User: A binder for this site faces a surface crowded with positive arginines and lysines, broken up by acidic glutamates and a few greasy patches. It has to answer charge with charge and still bury some oily area. The target is the anaerobic benzoate catabolism transcriptional regulator from Phycisphaerae bacterium RAS1, and the binder is an antibody Fv, with each chain numbered sequentially.

Target: MAKKLPELQRDFGRRIRELRLRAGLTQKQLGDRCGKRYSMQRIGQVERGLTNCTLETITSLARGLRCEPIELFLFETTRSIGGVSLSDARLSDLWRALSEEKKQKLLRVLGELM

Starting antibody, heavy then light: VH: EVQLQESGAELMKPGASVKISCKATGYISGFSYLEWIKQRPGHSLEWIGEIDLLFGQTYYNEKVKGKVTFTADASSNTAYMQLSSLTSEDSAVYYCARLHYAIDYWGQGTTLTVSS VL: DIELTQSPATLSVTPGDSVSLSCRASQSVLRFLHWYQQKSHESPRLLIKYATTLESGIPSRFSGSGSGTDFTLSINSVETEDFGVYFCQQDLSDLFTFGGGTKLDIK

Predicted starting complex, target first:
Amino acid sequence: MAKKLPELQRDFGRRIRELRLRAGLTQKQLGDRCGKRYSMQRIGQVERGLTNCTLETITSLARGLRCEPIELFLFETTRSIGGVSLSDARLSDLWRALSEEKKQKLLRVLGELM
Amino acid sequence: EVQLQESGAELMKPGASVKISCKATGYISGFSYLEWIKQRPGHSLEWIGEIDLLFGQTYYNEKVKGKVTFTADASSNTAYMQLSSLTSEDSAVYYCARLHYAIDYWGQGTTLTVSS
Amino acid sequence: DIELTQSPATLSVTPGDSVSLSCRASQSVLRFLHWYQQKSHESPRLLIKYATTLESGIPSRFSGSGSGTDFTLSINSVETEDFGVYFCQQDLSDLFTFGGGTKLDIK
């Protein structure tokens, strides 16, 4: 494996924190914007990489941030995911080319690896 | 280069139902959120609700619950809004629009006229 | 509901004038306040997102300021294509709301 599961959870948490801070949201405010209304503590645990993220959690966070779920995976370290170097533009192009079924499968796999 | 193309104008009688479509061309994601917005003549914009095109999750303004139903056909990148039990208060232009951080692309609008 | 109050309702100006349009929220929306332009017989167009961020392709004569409850859209040296109606909109909450609009008319 290129990365251990805890390291992937930490990278995801840092990305969520980055996006939240860019939006100017507190953890409580982000939690309130998620469709299921997550607590401040739940958001804090996600950002510290302390929880596994289900597909439902991934989509709820994307909704709270008003962005597409795939943007949650544009880590600072994403240049070497699975040994393949990716940029934001290349990842967006790949995402755009996928069928809806494959998009769902990709997000499910990413959620399971978390 | 996203474009949202809505169905044509509708002339309807009170009590009928209508289904307005919104087709995304050049659309880059099946997860994108589509907003539906109403504008009566000489009035401001009123948010009706949102659909998640990939999973079909819907969110409605409480003021329109029971009036409006959102659906989507992901294979054709088309969203639908059905309005039921039409009254003259439903006469308006209806927009579909993409949400990505803000509402950044708008359809051309569908004019609905409800008259006796 | 978060109510947005825009003022003035109508503003008549000559091309070349500079103007400021006001949007006041009934409670803080932080910086989650966006501005749209709607010309006659057209769909709205996003101008400013997050109170201050100019959308790509929008002329630099447009600018936004404010946070919390008081927001301003400024147009420096109005051009003839700028006439129309301007709306503010908030999405801090899941219930999106729009202001009543400010009509910018030629004098």
């Amino acid at each position: 494996m290129a990365k251990k599961l805890p390291e992937l959870q930490r990278d995801f948490g840092r990305r969520i924190r980055e996006l939240r801070l860019r939006a100017g949201l507190t953890q409580k405010q982000l939690g309130d914007r998620c469709g299921k209304r997550y607590s401040m503590q739940r958001i804090g645990q996600v950002e510290r990489g302390l929880t596994n993220c289900t597909l439902e959690t991934i989509t709820s966070l994307a909704r709270g941030l008003r962005c597409e779920p795939i943007e949650l995976f544009l880590f600072e370290t994403t240049r070497s995911i699975g040994g393949v170097s990716l940029s934001d533009a290349r990842l967006s192009d790949l995402w755009r080319a996928l069928s809806e079924e494959k998009k769902q499968k990709l997000l499910r796999v990413l959620g399971e690896l978390m | 280069e996203v474009q949202l193309q809505e169905s044509g104008a509708e002339l309807m009688k009170p009590g009928a139902s209508v289904k307005i479509s919104c087709k995304a061309t050049g659309y880059i994601s099946g997860f994108s959120y589509l907003e539906w917005i109403k504008q009566r003549p000489g009035h401001s914009l009123e948010w009706i609700g949102e659909i998640d095109l990939l999973f079909g999750q819907t969110y409605y303004n409480e003021k329109v619950k029971g009036k409006v139903t959102f659906t989507a056909d992901a294979s054709s990148n088309t969203a639908y809004m059905q309005l039921s039990s039409l009254t003259s208060e439903d006469s308006a232009v209806y927009y579909c629009a993409r949400l990505h951080y803000a509402i950044d692309y708008w359809g051309q609008g569908t004019t609905l006229t409800v008259s006796s | 509901d978060i109510e947005l109050t825009q003022s003035p309702a109508t503003l008549s100006v000559t091309p070349g004038d500079s103007v400021s349009l006001s949007c006041r929220a009934s409670q803080s929306v932080l910086r989650f306040l966006h501005w749209y332009q709607q010309k006659s017989h057209e769909s709205p167009r996003l101008l400013i997102k997050y109170a201050t961020t100019l959308e790509s392709g929008i002329p630099s004569r447009f600018s936004g300021s404010g946070s919390g409850t008081d927001f301003t859209l400024s147009i420096n040296s109005v051009e003839t294509e700028d006439f129309g109606v301007y709306f503010c909109q908030q999405d801090l909450s899941d219930l999106f709301t729009f202001g009543g609009g400010t009509k910018l008319d030629i004098k």

What supports the effects you'll describe?

Reply: Every effect rests on an interface score from a structure prediction model; structures and outcomes alike are computed, not measured. Whether any of these antibodies really binds is unknown.

User: Take heavy S to F at position 32 with heavy L to I at position 53. Is predicted binding diminished in this mutant?

Reply: No, it is predicted to be about the same, so neither mutation is kept. Position 32 is in CDR-H1 and 53 in CDR-H2. Neither residue has a steady contact with the target before or after, although the pose shifts. With so little contact at stake, a small effect is unsurprising.

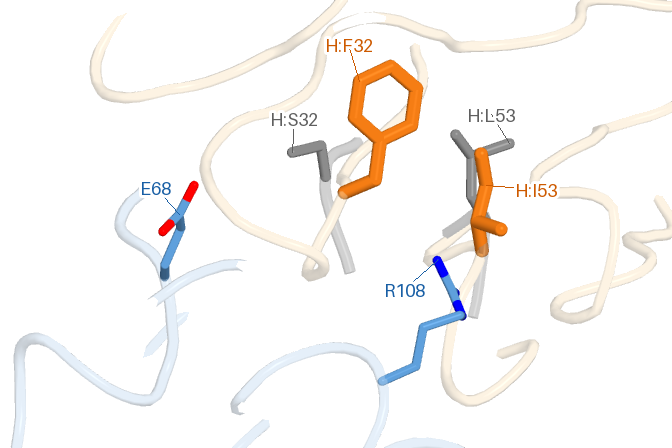
Heavy S32F and L53I near target E68 and R108, with the old side chains gray, the new ones orange and the target blue. These views use one predicted model apiece and draw its polar contacts as dashes; only those that persist from model to model count as bonds in the text.

User: Does heavy G to D at position 30, with light D to V at position 94, make a weaker binder?

Reply: Not weaker by the prediction, just equivalent; the working design stays as it was. In CDR-H1, heavy G30 only grazes target K103, while D30 forms a salt bridge with it but also sits near E100, a like charge. In CDR-L3, light D94 has a salt bridge with target R63, and V94 gives that up for slight contact with D32 and R37. The gains and losses may roughly cancel.

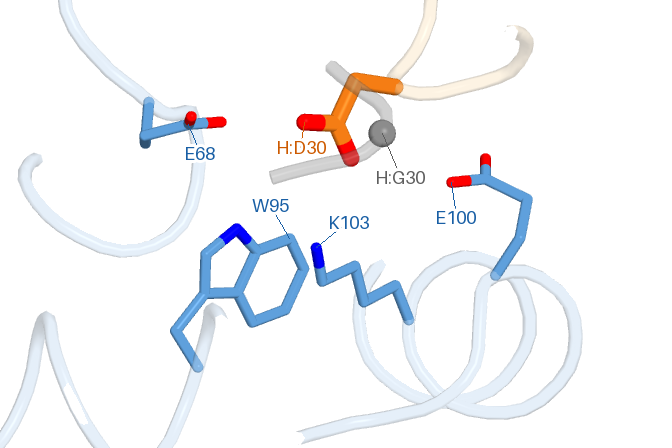
Heavy G30D, with target E68, W95, E100 and K103.

User: Would the mutant with heavy L to G at position 54 bind more tightly or more loosely than the working design?

Reply: Neither; it is modelled as binding about as well, and the mutation is not adopted. In CDR-H2, heavy L54 lies against target Q104. G54 has no side chain to do that, but its backbone hydrogen-bonds to Q104. Elsewhere, heavy Y27 gains contact with target R96, heavy F55 with L107, and the side chain of heavy Y33 bonds to the backbone of C67. These gains may make up for the lost leucine.

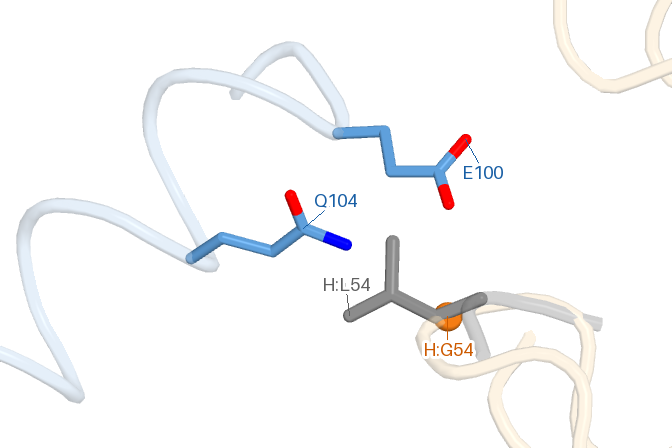
Heavy L54G, with target E100 and Q104.

User: Is predicted binding diminished by heavy D to E at position 52?

Reply: No; it is predicted to be enhanced, and E52 joins the working design. This CDR-H2 residue has no steady target contact in either form, and its negative charge is unchanged. The one new contact is elsewhere, a hydrogen bond from the backbone of light S93 to target R66. The contacts don't really explain the gain.

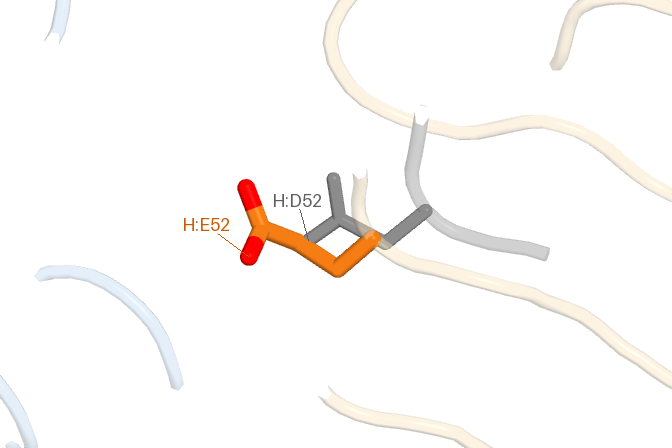
Heavy D52E, with no target residue close enough to be drawn.

User: And heavy Y to W at position 33 together with heavy L to V at position 53: is that a weaker binder?

Reply: Not weaker, as far as the model can tell; the two are level, and neither mutation is carried forward. In CDR-H1, the side chain of heavy Y33 hydrogen-bonds to the backbone of target R63 and C67, and its ring lies on R63. W33 loses those bonds but covers both T59 and R63. In CDR-H2, heavy L53 only brushes Q104, and V53 has no steady contact. Keeping a broad aromatic ring at 33 may offset the lost hydrogen bonds.

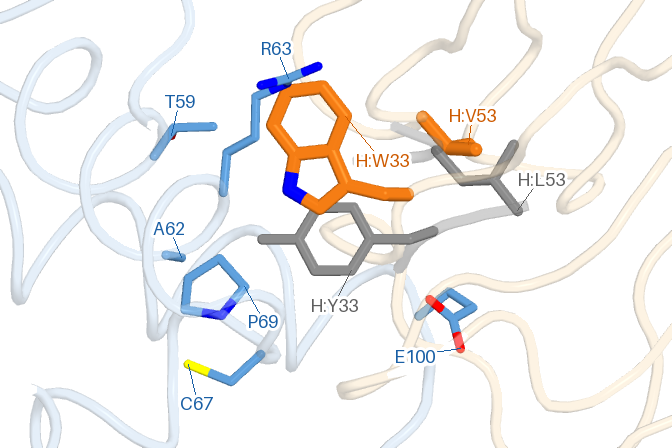
Heavy Y33W and L53V, with target T59, A62, R63, C67, P69 and E100.

User: Next, heavy S to A at position 32 with light D to Q at position 94. Tighter or looser?

Reply: Tighter, by the prediction, and both mutations are kept. In CDR-H1, heavy S32 hydrogen-bonds to target E68 through both backbone and side chain, and A32 has no steady contact. In CDR-L3, light D94 makes only glancing contacts, whereas Q94 lies on target R33 and its side chain bonds to that residue's backbone. Heavy F31 also reaches E68, heavy Y33 reaches C67, and heavy H100 bonds to R96. Against that, heavy F55 leaves L55 and light D91 loses its salt bridge with R66. Glutamine's neutral, polar side chain may suit exposed backbone, but the pair was tried together, so neither mutation can claim the gain.

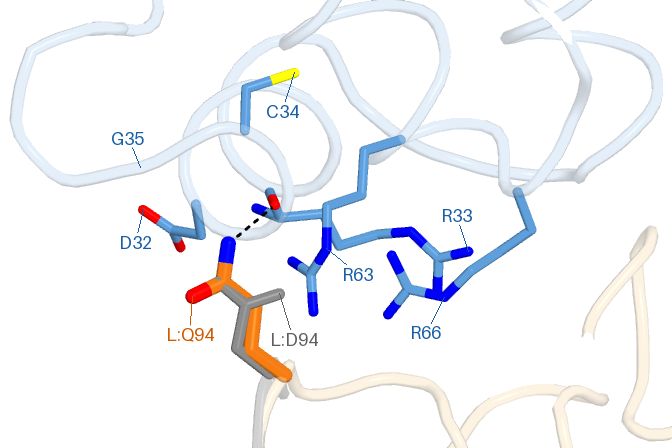
Light D94Q, with target D32, R33, C34, G35, R63 and R66.

User: Is predicted binding diminished by light D to Q at position 91?

Reply: Yes, by a large margin, so D91 stays. In CDR-L3, the backbone of light D91 hydrogen-bonds to target R33 and R66. For Q91 the model finds no placement it trusts, so there are no new contacts to read. Glutamine is polar but uncharged, so the likely loss is the negative charge facing those arginines.

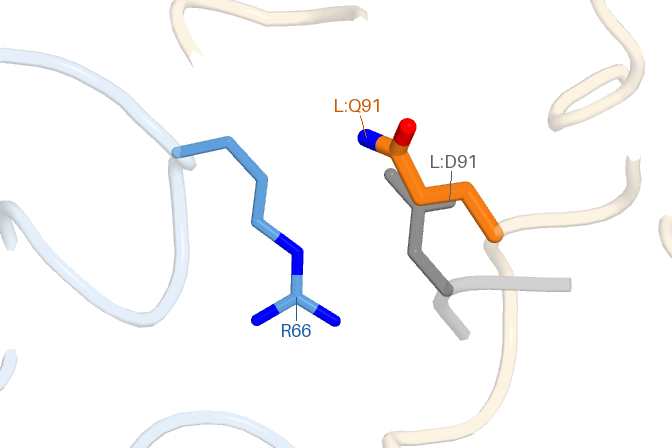
Light D91Q, with target R66.

User: What about light D to Y at position 91, paired with heavy D to Y at position 104? Is it a weaker binder?

Reply: Yes, it is predicted to be far weaker, and the working design is unchanged. In CDR-H3, heavy D104 has a salt bridge with target R96, and light D91 has the backbone bonds just described. The model cannot place either tyrosine reliably. Both mutations remove an acid that faces arginine, which may be the trouble. The result at 91 agrees with the glutamine mutant, but the share due to 104 is unknown.

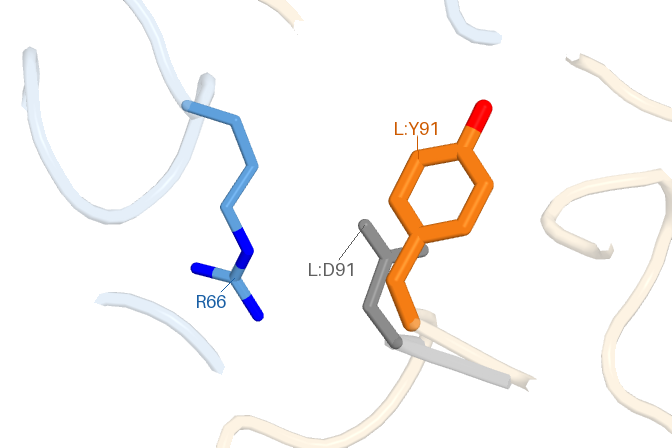
Light D91Y laid onto the earlier design's pose, with target R66.

User: Would heavy H to G at position 100 bind more tightly or more loosely?

Reply: More tightly, according to the model, and G100 is carried forward. In CDR-H3, the side chain of heavy H100 hydrogen-bonds to target E71 and R96, while G100 merely grazes R66. The pose shifts as well: heavy F31 trades P69 for C67, and heavy Y33 trades C67 for G35 and T59. The lost bonds would suggest the opposite result, so the contacts don't settle it. One possibility is that a small residue lets the loop sit better.

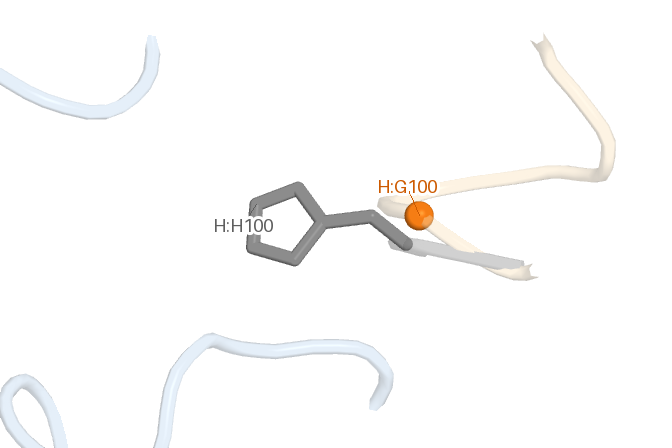
Heavy H100G, the old binder laid onto the new pose, with no target residue close enough to be drawn.

User: Is predicted binding diminished by heavy S to R at position 29 with heavy Y to D at position 101?

Reply: Yes, severely, and both are dropped. In CDR-H1, heavy S29 touches target E68, while R29 turns to Q104 and E100, forming a salt bridge with E100. In CDR-H3, heavy Y101 covers R66, C67 and R96 and hydrogen-bonds to E71; D101 only skims R66. Heavy R98 also loses its salt bridge with E100, heavy Y59 its bond to R37, and light D91 its backbone bond to R66. Losing the broad tyrosine ring may be costly, but the two mutations can't be separated.

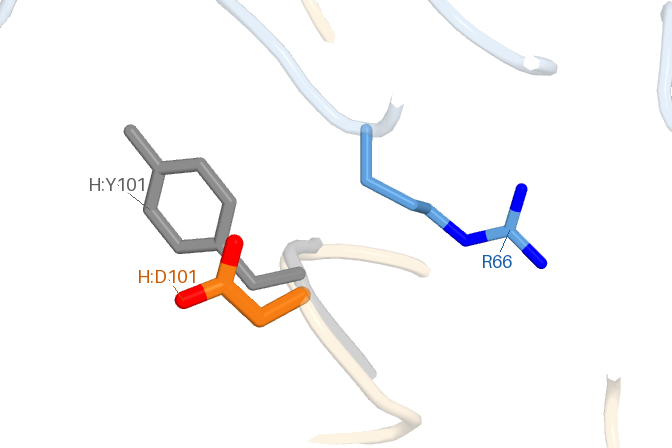
Heavy Y101D, the old binder laid onto the new pose, with target R66.

User: Does heavy Y to V at position 33, with light F to Y at position 96, give a weaker binder?

Reply: Yes, much weaker in the prediction, and neither is kept. In CDR-H1, heavy Y33 covers target G35, T59 and R63. In CDR-L3, light F96 lies on R63 and R66. Neither replacement gets a dependable placement. Valine lacks the aromatic ring that tyrosine and tryptophan share, which may matter, but the tyrosine at 96 could be equally to blame.

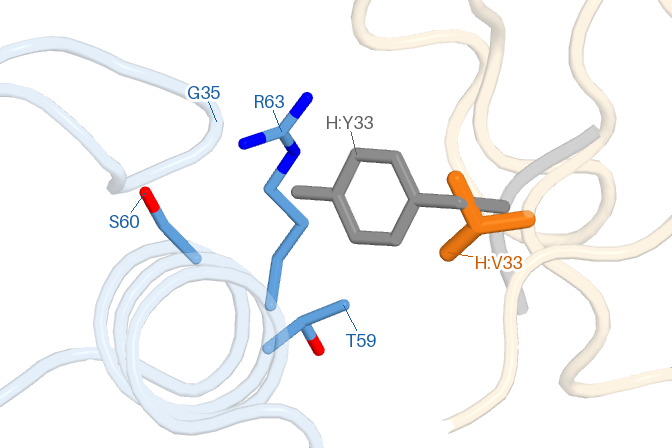
Heavy Y33V laid onto the earlier design's pose, with target G35, T59, S60 and R63.

User: And heavy R to K at position 98, tighter or looser than the working design?

Reply: Looser, plainly so by the prediction, and R98 remains. In CDR-H3, heavy R98 forms a salt bridge with target E100; K98 has no steady contact. Heavy F31 picks up T59 and P69 but loses C67 and E68, and heavy Y59 loses its bond to R37. Lysine keeps the positive charge, so charge alone seems insufficient; arginine's larger head group may be needed to hold E100.

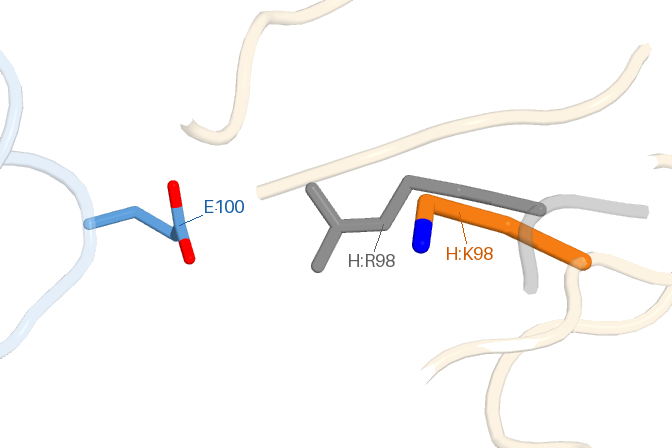
Heavy R98K, with target E100.

User: Heavy G to D at position 30 returns, now with light F to Y at position 96. Is predicted binding diminished?

Reply: Yes, greatly, and the working design stands. The backbone of heavy G30 now hydrogen-bonds to target E68, and light F96 still lies on R63 and R66. The model gives no reliable position for either new residue. An acid at 30 may be repelled by E68, but the added hydroxyl at 96 is just as open to suspicion.

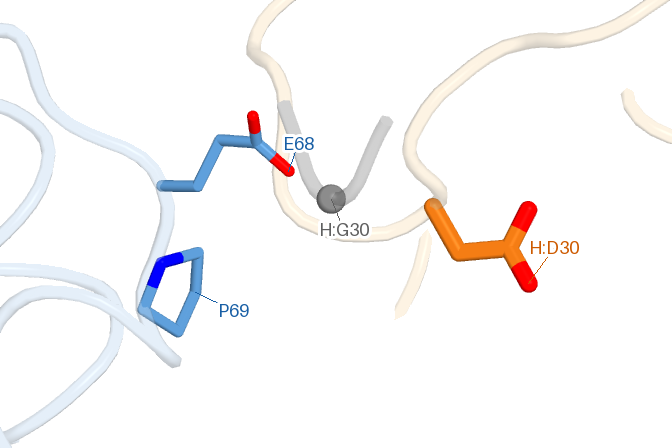
Heavy G30D laid onto the earlier design's pose, with target E68 and P69.

User: Does light Y to W at position 50 make a weaker binder?

Reply: Not weaker; it is expected to be equivalent, and Y50 stays. In CDR-L2, light Y50 grazes target R66 and W50 grazes R96 instead, while heavy Y59 loses its bond to R37. Swapping one large aromatic for another at the edge of the interface probably changes little.

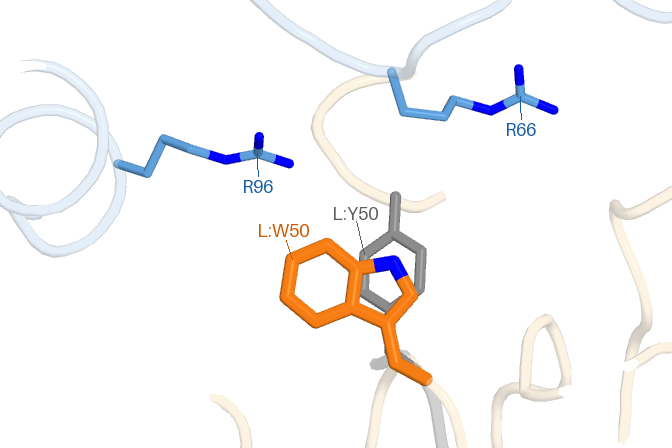
Light Y50W, with target R66 and R96.

User: Would heavy L to D at position 99 bind more tightly or more loosely?

Reply: Far more loosely, by the prediction, and L99 is retained. In CDR-H3, heavy L99 lies against target R63 and R66. D99 has no placement the model trusts. An acid might seem ideal beside two arginines, yet this spot appears to need leucine's greasy bulk.

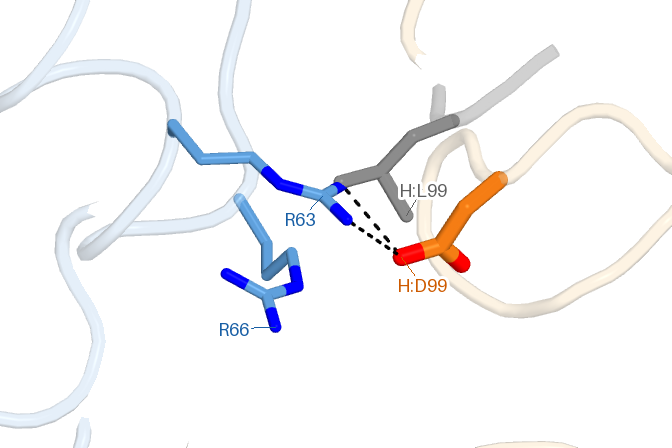
Heavy L99D, with target R63 and R66.

User: Where does that leave the best design?

Reply: It is the starting antibody with heavy S32A, D52E and H100G and light D94Q. It is predicted to be far better than the start, though the model is only moderately confident in its interface.

Final antibody, heavy then light: VH: EVQLQESGAELMKPGASVKISCKATGYISGFAYLEWIKQRPGHSLEWIGEIELLFGQTYYNEKVKGKVTFTADASSNTAYMQLSSLTSEDSAVYYCARLGYAIDYWGQGTTLTVSS VL: DIELTQSPATLSVTPGDSVSLSCRASQSVLRFLHWYQQKSHESPRLLIKYATTLESGIPSRFSGSGSGTDFTLSINSVETEDFGVYFCQQDLSQLFTFGGGTKLDIK

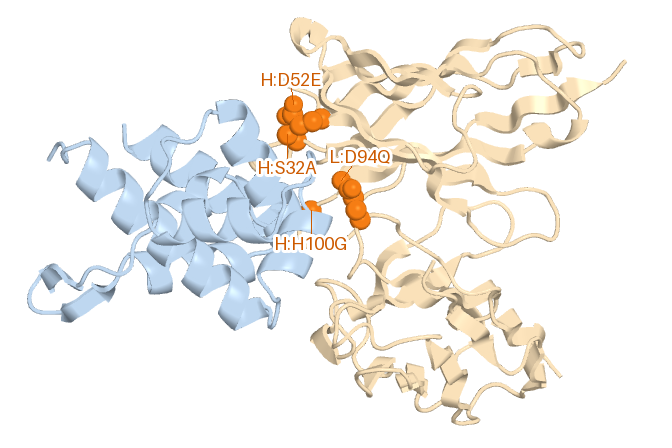
The whole final complex, target pale blue and binder pale orange, with the side chains that differ from the start as orange spheres.

User: So what does this target want from a binder?

Reply: The predictions favor matching its charges at a few exact points and covering its arginines with greasy or aromatic side chains. Keep an acid at light 91, facing R33 and R66, since neutral glutamine alone was very costly. Keep arginine at heavy 98 for E100, because lysine falls short, and leucine at heavy 99 over R63 and R66, where an acid fails.

An aromatic looks best at heavy 33, and tyrosine at heavy 101 and phenylalanine at light 96 are safest left alone, though the failures at these three came in pairs. Heavy 100 favors glycine over histidine, and heavy 52 glutamate over aspartate, for reasons the contacts leave unclear. Glutamine at light 94 and alanine at heavy 32 improved the design only as a pair.

Heavy 54 and light 50 tolerated the changes tried, and heavy 53 seemed to as well, within pairs. Above all, avoid stripping the acid from light 91 or adding one at heavy 99, and be wary of one at heavy 30, which was neutral in one pair and failed in another.